Shaping a minibinder against an Ilyonectria histidine kinase

The target, from an Ilyonectria signal transduction histidine kinase, has this sequence: MRPDENKLGPIRAAGHAINVDTFAQILQMDDTPEHEFSGAIVFDFLAQTEQSFQSLNRYLEESDLHSLASLGSFMKGSGEMLGLMKFQESCKQLERYGNQLDDDDVSKLDEEFCLDQIRELSGRLKTDFAEVEGPLRAYYSQFRWQGDH

The starting binder has 94 residues: NKKEKKTIKRPFDIFKIFYKQFLWQIRQIKEEAKNGEDDEEAEEEIKKIKRRAYKFAEKFEKFLKRRAKEAGDEEIKEFLRELMKEVEELMEEQ

The site is mostly helical. The binder's helix 1 lies along target I26, M29, I41, F74, G77 and M81. Its helix 2 meets target M29, F37 and I41 and forms salt bridges with target D31, E36 and D44.

All structures and effects here come from computation, and none has been measured. Each variant is compared with the reference, the best design so far, and mutations always name binder residues.

What happens with P11→V and Q28→I in helix 1? The pair is predicted to be neutral. Valine rests on target M29 as proline did. Isoleucine gives up a hydrogen bond to target Y59, while binder Q25 gains one to target Q48, perhaps in compensation. The starting design remains the reference.

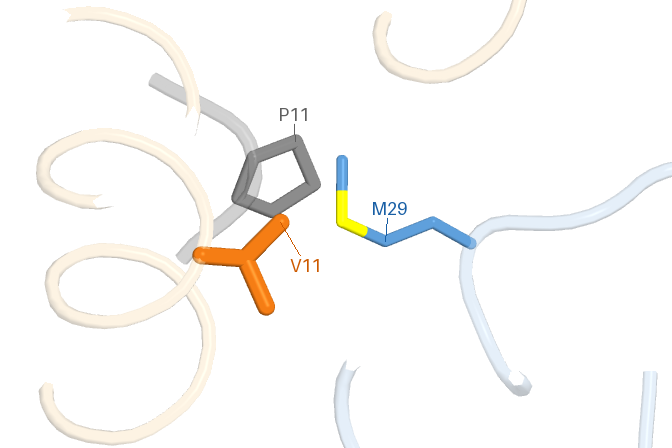
P11→V beside target M29, with the old side chain gray, the new one orange and target residues blue. In every panel, a dashed line is a polar contact in that particular model; the text follows the consensus of the predictions, so the two can differ.

How about I17→N in helix 1 with K62→D in helix 2? The predicted effect is negligible, and neither is kept. Asparagine only grazes target G77, which isoleucine lay against, and aspartate loses the lysine's faint contact with target D31.

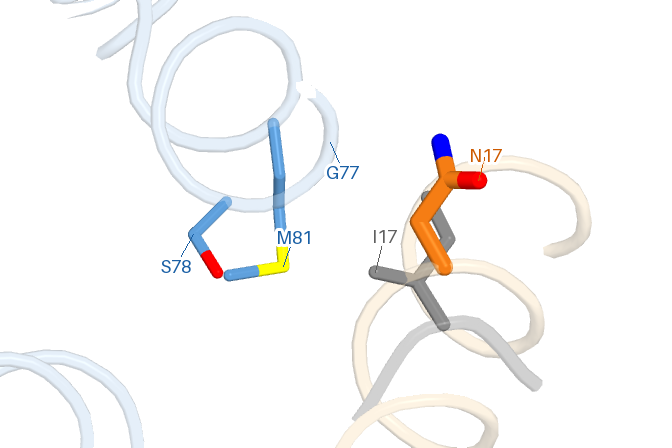
I17→N with target G77, S78 and M81.

What does Q25→L do by itself? It is predicted to be beneficial. The glutamine lay against target Q48; the binder now shifts, and leucine settles on target F74. A nonpolar side chain covering an aromatic ring plausibly explains the gain. This variant becomes the reference.

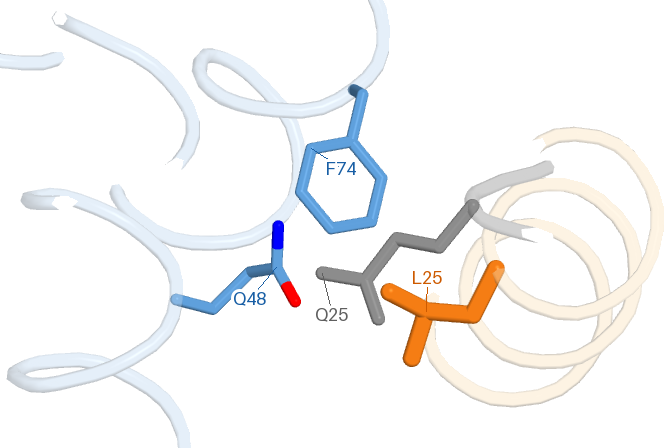
Q25→L with target Q48 and F74.

And Q21→D, one turn back along the helix? The predicted effect is negative, so Q21 stays. Aspartate still touches target F74 and hydrogen-bonds to target S78, but the binder moves. A shorter side chain may pull it out of position, and partly burying a charge is probably costly.

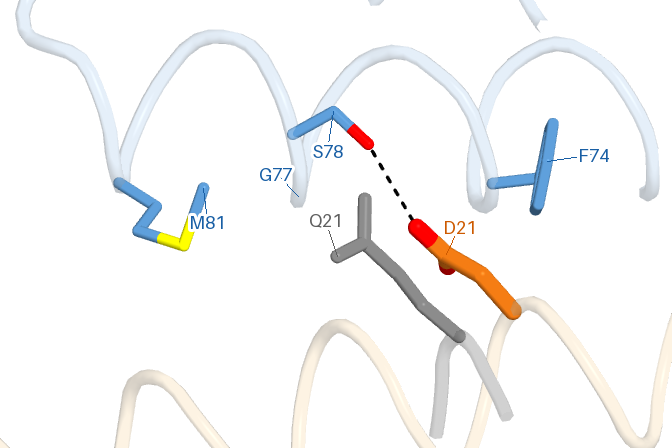
Q21→D with target F74, G77, S78 and M81.

Do R27→M and F63→Y make a difference? Together they are predicted to be neutral, and the reference stands. Binder position 27 has no lasting contact with either side chain. In helix 2, tyrosine covers target M29 as phenylalanine did, so the extra hydroxyl seems tolerated.

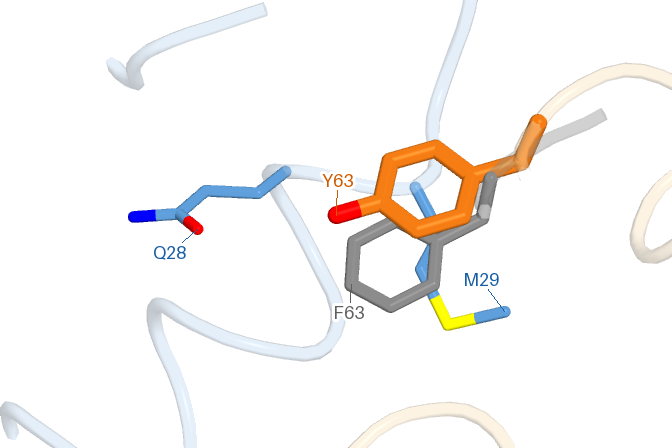
F63→Y with target Q28 and M29.

What of F56→L and F63→H, both in helix 2? This variant is predicted to be deleterious and is dropped. Leucine keeps the contact with target I41 but loses target F37. Histidine stays on target M29 and adds a hydrogen bond to its backbone, while binder K59 loses a salt bridge to target D31. Reduced nonpolar cover may be the cost, though either mutation could be responsible.

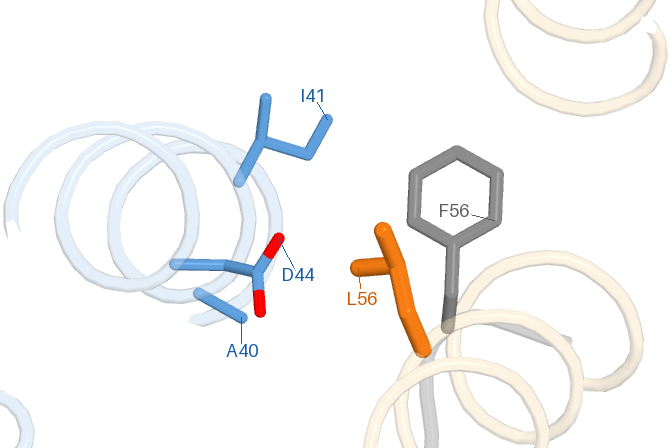
F56→L with target A40, I41 and D44, the old binder overlaid on the new pose.

Where do Q28→S and R52→Q lead? The predicted effect is negative, and neither is retained. Serine loses the hydrogen bond to target Y59, and glutamine loses the salt bridge to target D44. Losing the first bond was tolerated in the variant with Q28→I, so suspicion falls on position 52, although it is not tested alone.

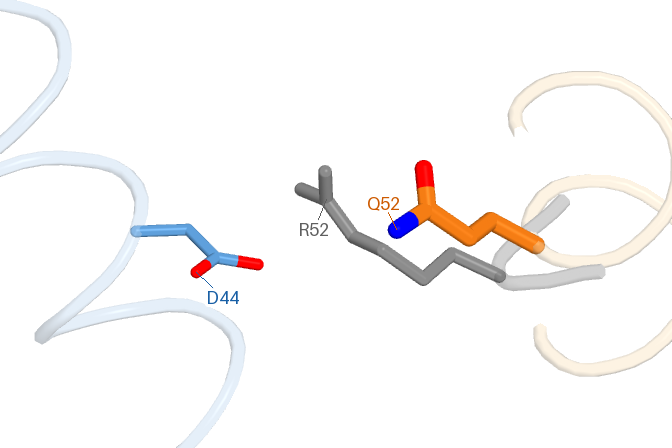
R52→Q with target D44.

How do Q21→Y and L25→F fare? They are predicted to be strongly deleterious and are discarded. Both original residues lean on target F74, and Q21 also hydrogen-bonds to target S78. The variant has no reliable placement on the target, so crowding by two new rings is only a guess.

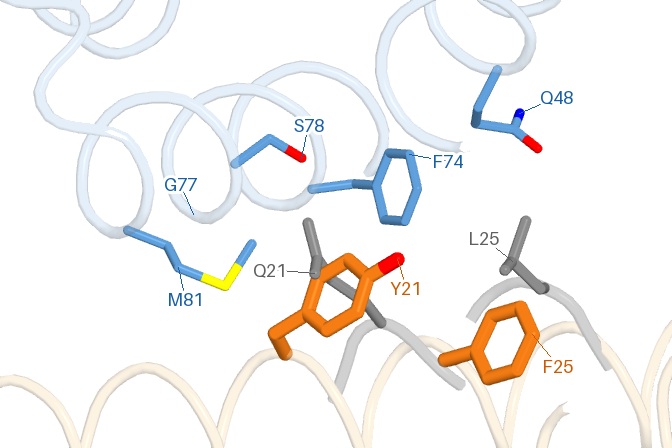
Q21→Y and L25→F with target Q48, F74, G77 and S78, the variant overlaid on the reference pose.

What follows from I8→L and K59→S? The prediction is neutral, leaving the reference unchanged. Binder position 8 makes no regular contact before or after. Serine still touches target F37 but loses the salt bridge to target D31, while binder R66 gains a hydrogen bond to the backbone of target D30. That salt bridge appears dispensable.

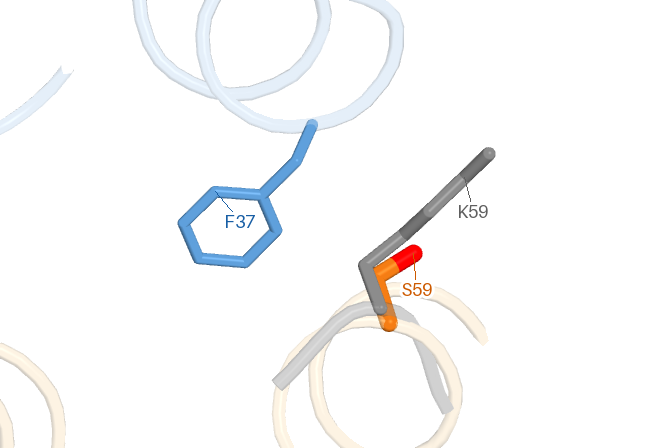
K59→S with target F37, the old binder overlaid on the new pose.

Suppose we make R52→H and F60→H? The predicted effect is strongly negative, and both are rejected. Arginine paired with target D44, and phenylalanine rested on target M29; now the binder cannot be placed with confidence. Histidine is shorter than the first and more polar than the second, so two anchors may weaken at once.

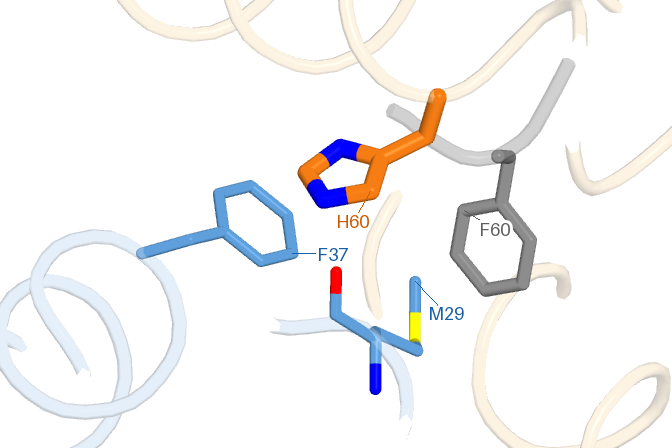
F60→H with target M29 and F37, the variant overlaid on the reference pose.

What about I17→Q alone? It is predicted to be deleterious, so isoleucine stays. Glutamine touches the same target residues, G77 and M81, but the binder shifts, trading a salt bridge at target D31 for one at target R58. An amide may suit this nonpolar patch less well, although the earlier neutral variant with I17→N argues against a strict rule.

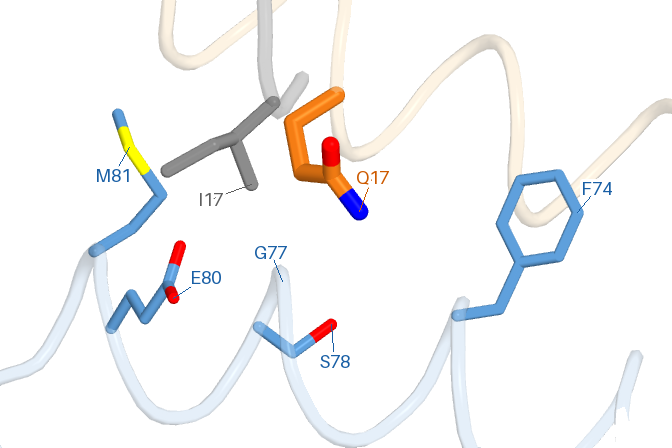
I17→Q with target F74, G77, E80 and M81.

What if I17→N is paired with R66→Y? This combination is predicted to be strongly deleterious and is set aside. In the reference, I17 covers target G77 and M81, and R66 hydrogen-bonds to the backbone of target Q28. The variant yields no trustworthy complex. I17→N was tolerated earlier, which may implicate the tyrosine, but that was before Q25→L shifted the binder.

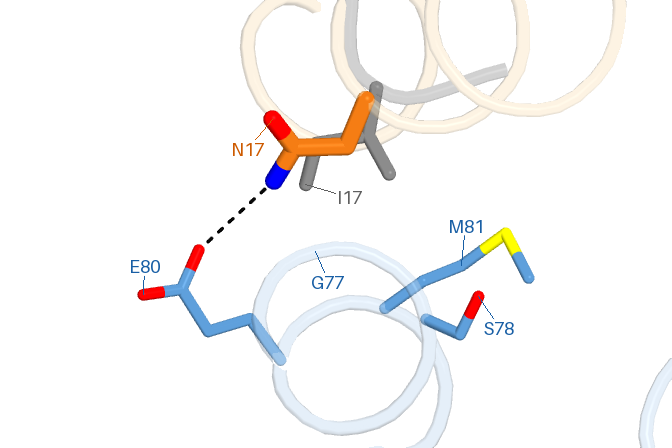
I17→N with target G77, S78, E80 and M81.

How does the binder respond to K6→R and F18→M in helix 1? The predicted effect is positive, and both enter the reference. Position 6 stays clear of the target. Methionine meets target I41 and M81 just as phenylalanine did, and binder R10 gains a hydrogen bond to the backbone of target M81. A flexible side chain may fit better here, though the two mutations are not separated.

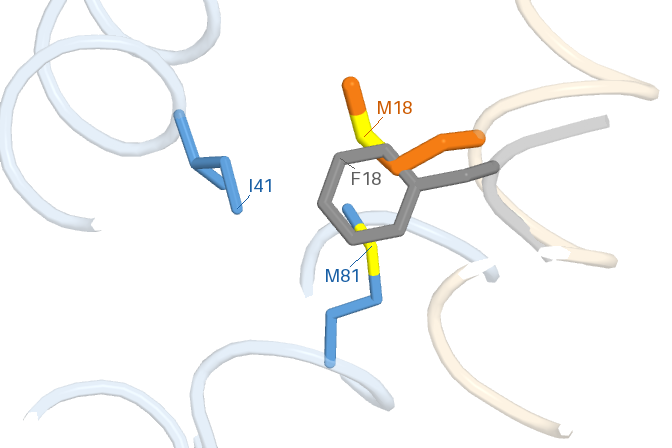
F18→M with target I41 and M81.

What comes of F56→Y with K59→G? The pair is predicted to be beneficial and is carried forward. Tyrosine loses target F37 but keeps target I41, and it adds a hydrogen bond to target D44. Glycine gives up a salt bridge to target E36 and most contact with target F37. The new hydroxyl is an appealing explanation, but removing the lysine could also contribute.

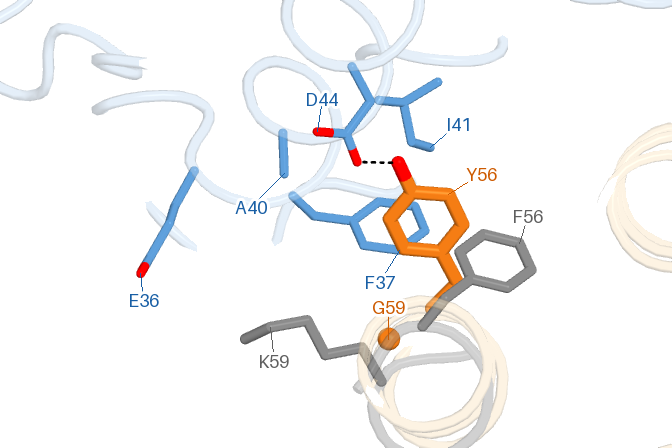
F56→Y and K59→G with target E36, F37, A40, I41 and D44.

What do P11→K and F60→I bring? The predicted effect is strongly negative, so the reference holds. Lysine keeps proline's contact with target M29, bonds to its backbone, and reaches target F37 and D31. Isoleucine, however, loses the hold F60 had on target M29 and F37. The binder shifts, its F63 leaves target M29, and its R10 loses two backbone hydrogen bonds. The lysine's new contacts evidently do not offset these losses.

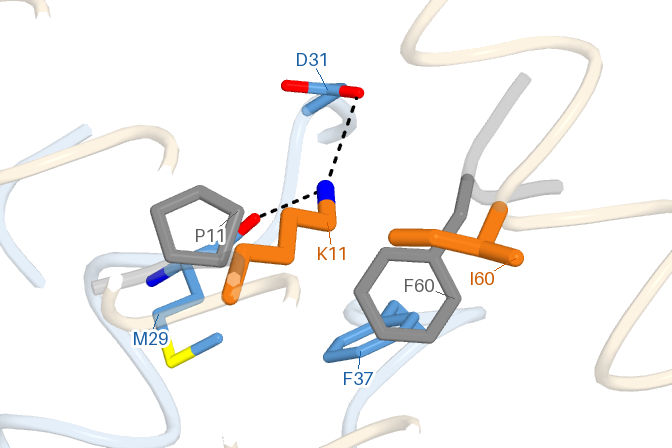
P11→K and F60→I with target M29, D31 and F37, the old binder overlaid on the new pose.

And P11→K together with R52→N? This variant is predicted to be beneficial and becomes the reference. Lysine stays on target M29 and hydrogen-bonds to target Q25 and Q28, though binder R10 loses its hydrogen bonds. Asparagine replaces the salt bridge to target D44 with a hydrogen bond. Neither mutation can take sole credit, but lysine's acceptance here points to F60→I as the likely problem in the previous variant.

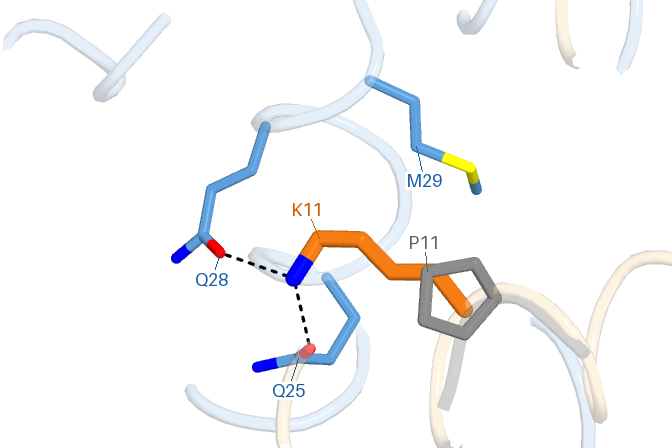
P11→K with target Q25, Q28 and M29.

That variant is the best overall, predicted to be far better than the start and modelled with a confident interface. It carries K6→R, P11→K, F18→M, Q25→L, R52→N, F56→Y and K59→G: NKKEKRTIKRKFDIFKIMYKQFLWLIRQIKEEAKNGEDDEEAEEEIKKIKRNAYKYAEGFEKFLKRRAKEAGDEEIKEFLRELMKEVEELMEEQ

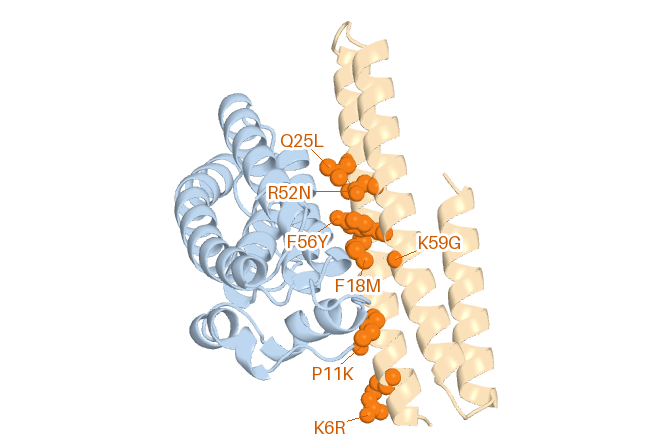
The final complex, with the target pale blue, the binder pale orange and side chains that differ from the start as orange spheres.

So what does this target want? The predictions favor nonpolar cover over its hydrophobic surface: binder L25 on target F74, I17 over target G77, M18 against target I41 and M81, and the aromatic F60 and F63 on target M29. Of the retained mutations, only Q25→L is shown to help by itself. Around that core, they favor hydrogen-bonding side chains of suitable reach: binder Q21 to target S78, K11 to target Q25 and Q28, and N52 and Y56 to target D44.

The predictions disfavor aspartate at binder position 21 and glutamine at 17. From paired mutations, they also caution against rings at both 21 and 25, replacing F60 or R66, putting leucine at 56 with histidine at 63, and losing the bond from position 52 to target D44. The salt bridges of binder K59 seem expendable.